Q: What are the target and the starting design?

A: The target is a carboxypeptidase regulatory-like domain-containing protein from Chloroflexota, possibly just one domain of it, and the design is a 63-residue minibinder. The structures and binding effects described here are all model predictions, not experimental findings.

Target: MAELDLRIRTASLGGFVSDAESELPIVGAKIDIVAGPEEFELKRRIKRQGVSEWEWKHRKERIDRTQSRKDGSYYFANLPPGQYHLRCVAQKREFHYEVAEAEGVIVSPIPEDIAPMTNFVLTPVKPE

Starting design: SQLRKAEALLAQFDQFKNRRQAVYWIRFHVADEEVLERMRRAKSKDEVRRILEEYRDRLRAAQ

In silico complex, binder last:
């Protein structure tokens, strides 16, 4: 069953994550949906039924979370139309990045209304 | 429609920093596999834009 190929062709939101200083892609950055339209919130609530906070926090696959790939790209598929609030975090062995957020990100009910990519350019925060 | 999708992608084309970004995002919206294969083989972002323009023009002519 080629579920991933079908999901790739239905991506609702996506973009690239990069380092503000080096301009290099950031692999393994976490992109979370902090808030979404009512239909999305209901889907998330159903997925959480009977799941402890610990299990939910550590779950690998969630409808509200994705990770950037080697080229810095990320996407969410099959999102209900509406307004989304995204949050991007990343860290490396020796430092972390400032948290970045994107608010007012629109998924249109009209498939031909293609939103621009939502990119995250993260500022490294180095100790001392 | 594919025509409106092609037009929307061309209107926002300058958001792509390079060929790879353009092909990555366009793959989610363009249905014609021959067009996508040409884009994969393209040598530059400009060539991807031209391929997409040709596709848009072909779709307009078929209306």
């Amino acid at each position: 069953m080629a579920e991933l190929d079908l999901r790739i062709r239905t991506a609702s939101l996506g973009g690239f994550v990069s380092d503000a200083e080096s301009e290099l892609p950031i692999v393994g950055a976490k992109i979370d949906i902090v808030a979404g339209p009512e239909e999305f919130e209901l889907k998330r609530r159903i997925k959480r039924q009977g799941v402890s906070e610990w299990e939910w926090k550590h779950r690998k696959e969630r409808i509200d979370r994705t990770q950037s790939r080697k080229d810095g790209s990320y996407y969410f598929a099959n999102l209900p139309p509406g307004q989304y609030h995204l949050r991007c975090v990343a860290q490396k062995r020796e430092f972390h990045y400032e948290v970045a957020e994107a608010e007012g990100v629109i998924v249109s009910p009209i498939p031909e209304d293609i939103a621009p990519m939502t990119n995250f350019v993260l500022t490294p925060v180095k100790p001392e | 429609s594919q025509l409106r999708k092609a037009e929307a992608l061309l209107a926002q084309f300058d958001q792509f920093k390079n060929r790879r970004q353009a092909v990555y995002w366009i793959r989610f919206h363009v249905a014609d596999e021959e067009v996508l294969e040409r884009m994969r083989r393209a040598k530059s972002k400009d060539e991807v834009r031209r391929i997409l323009e040709e596709y848009r023009d072909r779709l307009r002519a078929a209306q």

Q: How does the binder sit?

A: Its first helix lies along the target loop running from E112 to M117. Its second helix lays Y24, W25 and F28 over a patch that includes the target's A11, L13, G14, F16, S73 and Y75. The third helix adds a salt bridge from binder E33 to target R9.

Q: The first trial is L36R, in the third helix, where the leucine has no consistent contact with the target. What happens?

A: It scores below the start, and the model cannot place it with confidence. The contacts don't explain this, though the leucine may support the binder's own fold.

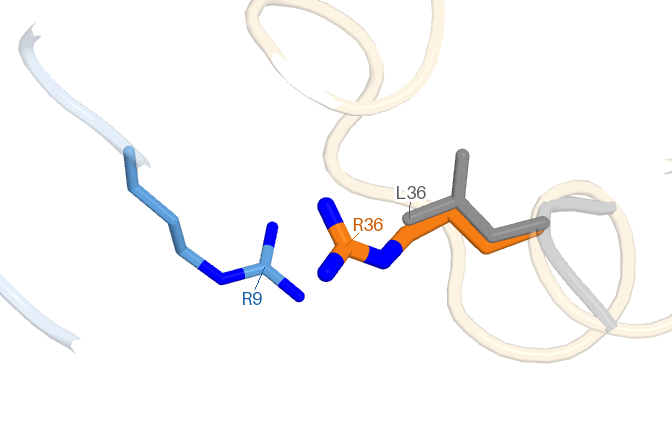
L36R near target R9, with the variant overlaid on the earlier pose, the old side chain in gray, the new in orange and the target in blue. Here and below, any dashes link polar atoms that lie close in one sampled model; the text counts only contacts that most of the models share.

Q: What about L9Y? This first-helix leucine rests against target I114.

A: The variant is a much poorer predicted binder, with no reliable placement. Leucine is a natural greasy partner for isoleucine, and the larger, polar-tipped tyrosine may not fit the same space.

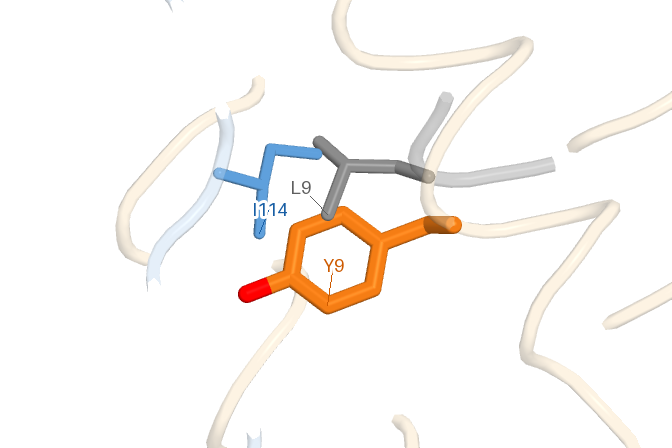
L9Y beside target I114.

Q: Binder H29 also touches target I114, from the second helix. How does H29I do?

A: It scores far below the start, and its position on the target is uncertain. Hydrophobicity alone is evidently not enough here. Isoleucine branches close to the backbone and may be a poor substitute for a flat ring.

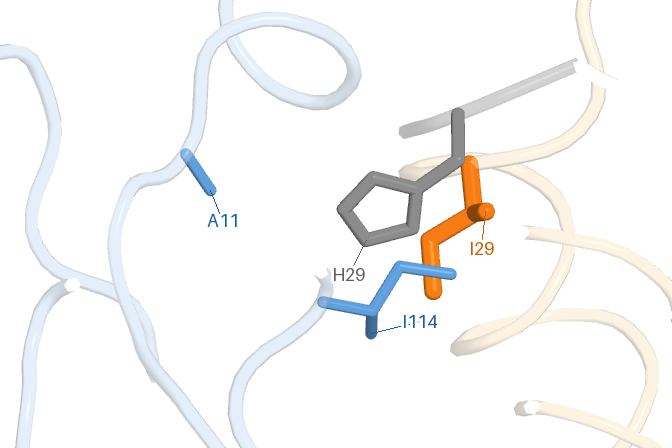
H29I with target A11 and I114.

Q: And V30Y, at a loop position that only grazes target R9?

A: That is a poorer predicted binder, without a dependable pose. So little contact offers no clear explanation. The starting design remains the working design.

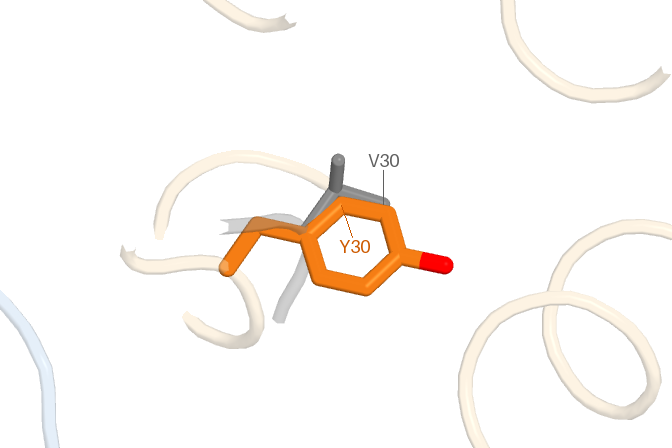
V30Y, with no target residue near enough to be drawn.

Q: Binder Q12, in the first helix, hydrogen-bonds to the backbone of target I114. What does Q12P do?

A: It scores far below the working design, and no convincing pose emerges. Proline cannot donate that hydrogen bond and tends to disrupt helices, so either effect could be responsible.

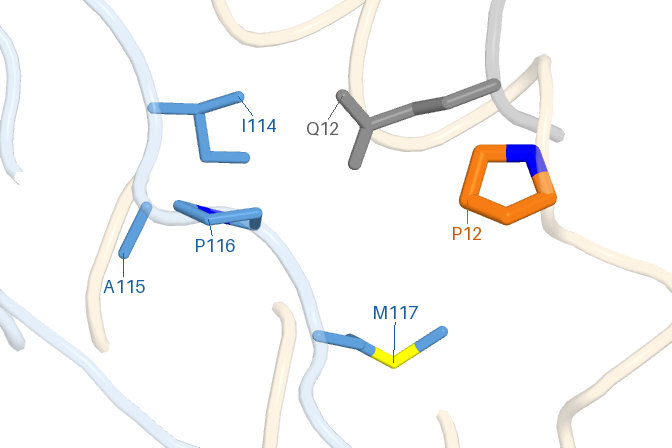
Q12P by target I114, A115, P116 and M117.

Q: Next is Q15E/L36S. The first-helix glutamine lies against target P116 and M117 and hydrogen-bonds to the M117 backbone, while L36 has no regular target partner. How does the pair fare?

A: The result is a much poorer predicted binder that the model cannot place reliably. Glutamate lacks glutamine's hydrogen-bond donor and brings negative charge toward an acidic loop. But replacing L36 has already been costly once, so the blame cannot be assigned.

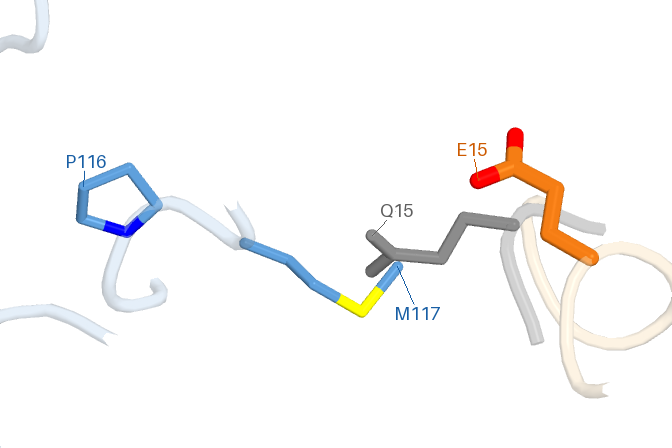
Q15E with target P116 and M117.

Q: What if the histidine against target I114 is swapped another way, with H29F?

A: This scores far above the start and becomes the working design. F29 keeps the contact with I114, and the neighboring binder F28 now also rests on target T10. Phenylalanine retains a flat ring while shedding histidine's polar nitrogens. Given the H29I result, the site probably favors that shape together with a nonpolar surface.

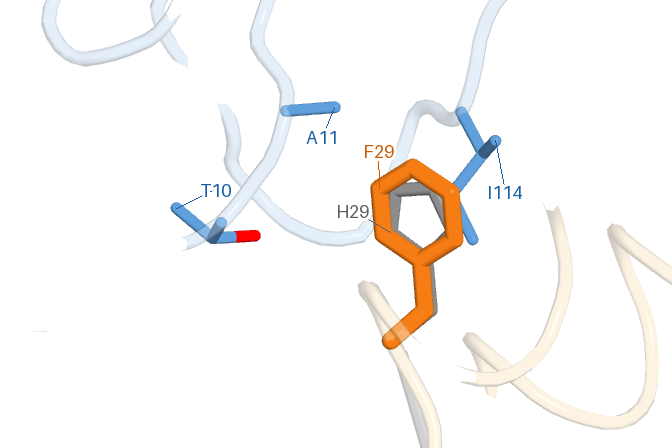
H29F among target T10, A11 and I114.

Q: Binder A8, in the first helix, is another neighbor of target I114. How does A8L compare?

A: It falls far below the working design, with its docking left uncertain. The position is also near the target's acidic E112 and D113, where a branched, wholly greasy side chain may fit badly.

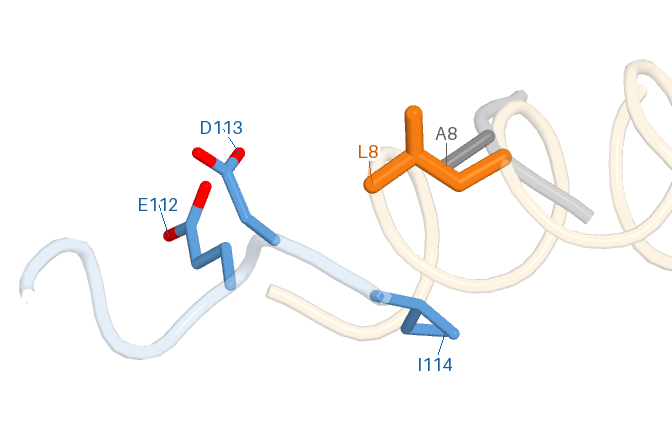
A8L near target E112, D113 and I114.

Q: Then comes K5I/Y24F. The first-helix lysine touches target E112 and I114, and the second-helix tyrosine lies on target F16 and S73. What is the outcome?

A: Together they give a better predicted binder, and both are carried forward. I5 and F24 keep the same partners, while binder A8 loses its packing against I114. Isoleucine may suit the target's I114 better than lysine does, and F24 keeps the aromatic ring without a hydroxyl to accommodate. Neither swap is tried alone, so the credit stays with the pair.

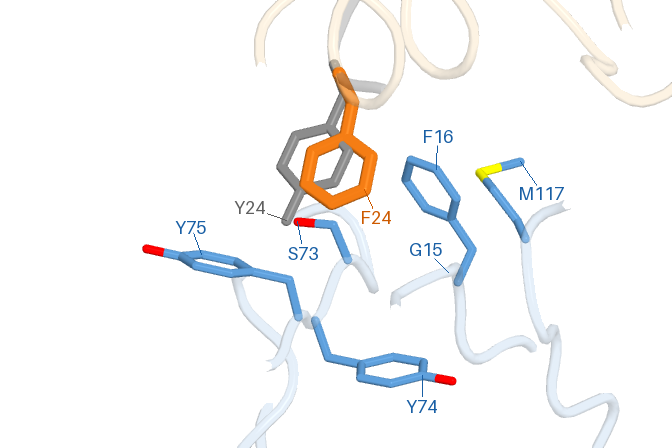
Y24F with target G15, F16, S73, Y74, Y75 and M117.

Q: What about S1N? The terminal serine makes a backbone hydrogen bond to target E112.

A: It scores far below the working design and has no trustworthy pose. Asparagine could in principle make the same backbone bond, so the contacts leave this drop unexplained.

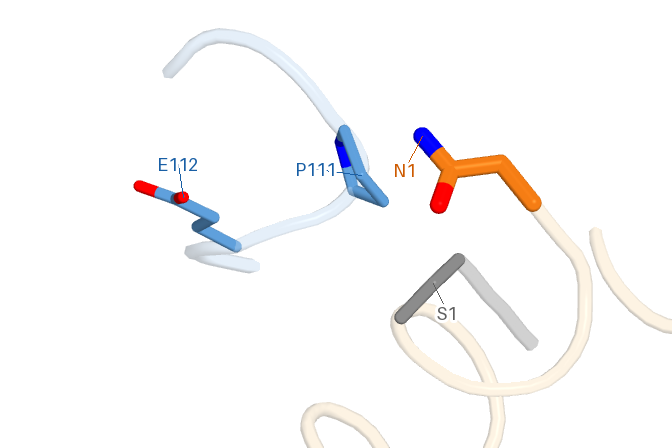
S1N beside target P111 and E112.

Q: Binder A8 now only brushes target E112 and I114. What does A8K do?

A: It scores above the working design and takes its place. K8 forms a salt bridge with target D113 and lies against I114. Lysine's flexible carbon chain can cover the isoleucine while its charged tip reaches the aspartate. Leucine has no such tip, which may explain the contrast, although A8L was made before K5I/Y24F.

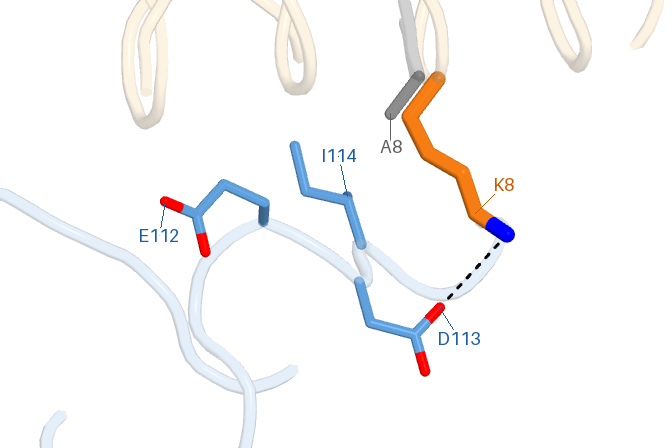
A8K with target E112, D113 and I114.

Q: How does L9N fare, replacing the leucine that sits against target I114?

A: It is a much poorer predicted binder, and the model settles on no pose with confidence. Asparagine is shorter, polar and less suited to a helix. Taken with L9Y, this suggests that the position needs a nonpolar side chain of about leucine's size.

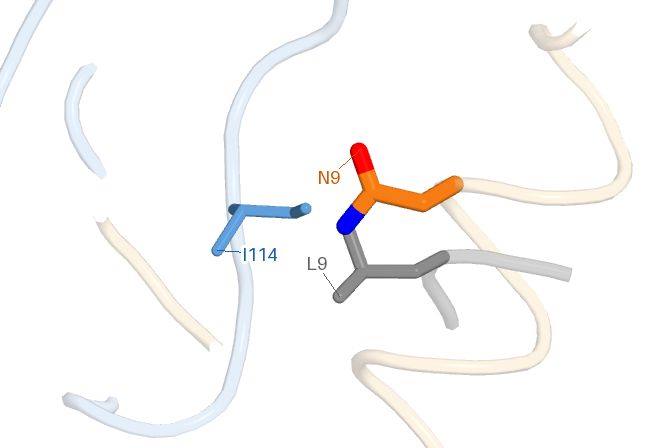
L9N next to target I114.

Q: Consider Q15F/Q21L. Binder Q15 touches target P116 and M117 and bonds to the latter's backbone, while Q21, in the second helix, rests on target F16. What follows?

A: The pair scores far below the working design, with no reliable placement. Phenylalanine cannot make Q15's side-chain hydrogen bond, a plausible cost that Q15E may share. Q21L could equally contribute, since this trial does not separate the swaps.

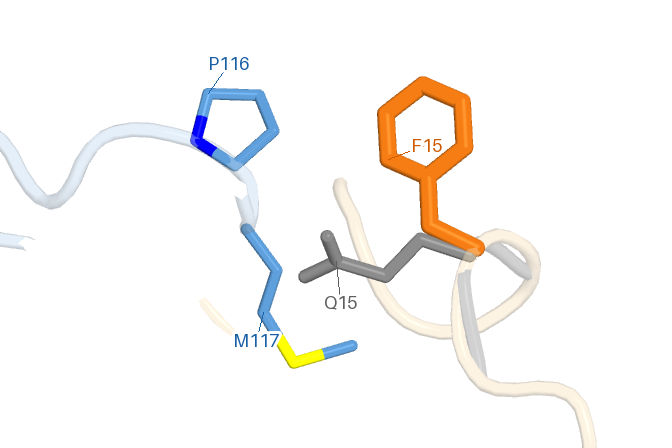
Q15F near target P116 and M117, with the variant overlaid on the earlier pose.

Q: And I5L/F28L? Binder I5 touches target E112 and I114. F28 covers target T10, A11 and Y75 and has a backbone hydrogen bond to T10.

A: The variant is a much poorer predicted binder whose pose is uncertain. Both positions stay hydrophobic, so shape is the likely issue. Leucine may cover less of the target than F28's ring, or its branching may fit worse than that of I5.

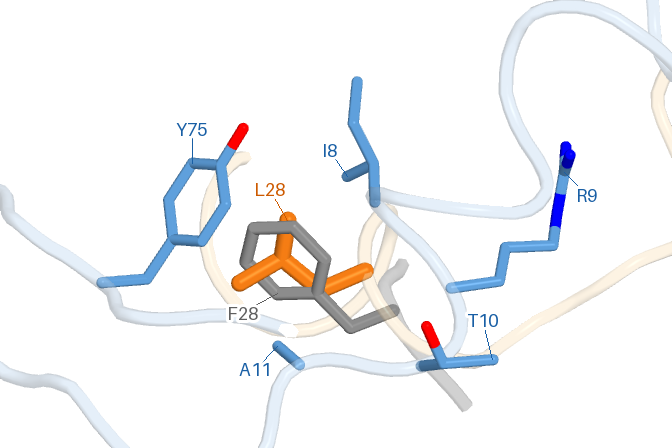
F28L with target I8, R9, T10, A11 and Y75.

Q: What about F24L/F28Y? Binder F24 lies on target F16 and S73, and F28 has those same contacts with T10, A11 and Y75.

A: This lands far below the working design. L24 keeps target F16 but trades S73 for D71. Y28 keeps A11 and Y75 but loses both the packing and the hydrogen bond to T10.

Other contacts shift too. Binder Q15 loses target P116 and W25 loses L13 and I114, while binder Q21 gains target M117 and F29 gains T10. Removing one ring and adding a hydroxyl to the other probably reseats the helix less favorably, though either swap could dominate.

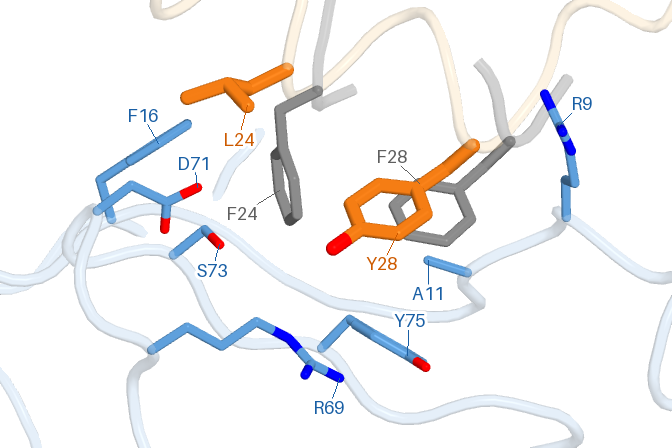
F28Y and F24L with target R9, A11, F16, R69, D71, S73 and Y75.

Q: How does W25Q/F28V do? The second-helix tryptophan now spans target A11, L13, G14, I114 and M117, and F28 covers T10, A11 and Y75.

A: It is a much poorer predicted binder, without a credible pose. Two large rings give way to a polar chain and a small branched one, probably stripping away much of the nonpolar contact. Their separate costs are unknown.

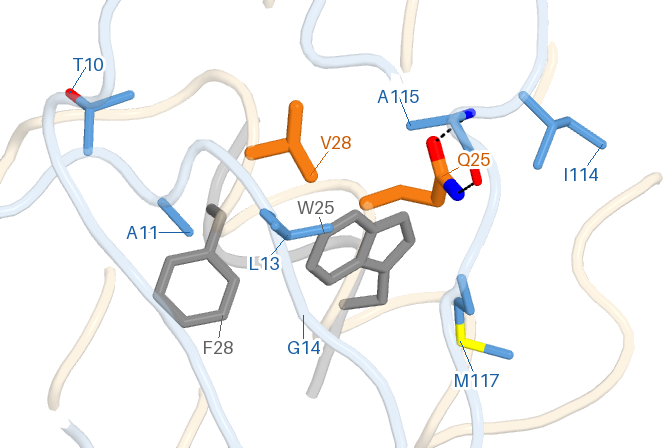
W25Q and F28V with target T10, A11, L13, G14, I114, A115 and M117.

Q: Which design is best overall?

A: The one carrying K5I/A8K/Y24F/H29F. It scores far above the start, and its interface is predicted with confidence.

Final design: SQLRIAEKLLAQFDQFKNRRQAVFWIRFFVADEEVLERMRRAKSKDEVRRILEEYRDRLRAAQ

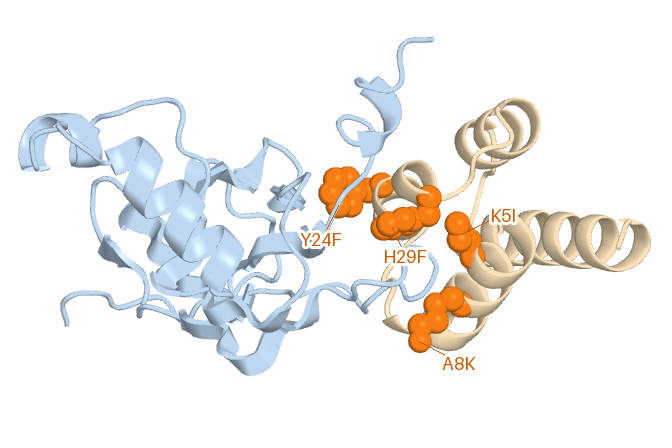
The final complex, with the target in pale blue, the binder in pale orange and the side chains that differ from the start as orange spheres.

Q: What does this target want from a binder?

A: The predictions favor a close-fitting nonpolar surround for target I114, supplied by binder I5, L9, W25 and F29. Single swaps support leucine at position 9 and phenylalanine at 29. At position 8 they favor lysine, which both touches I114 and pairs with target D113.

On the second helix, the favored designs keep F24 on target F16, W25 across L13, G14 and M117, and F28 on T10, A11 and Y75, though the evidence for those rings comes from paired swaps. They also retain binder Q12 and Q15, which hydrogen-bond to the target loop's backbone.

The predictions argue against proline at binder position 12, leucine at 8, isoleucine at 29, and tyrosine or asparagine at 9. They also counsel caution at binder S1, V30 and L36, where swaps lower predicted binding for reasons the contacts don't reveal.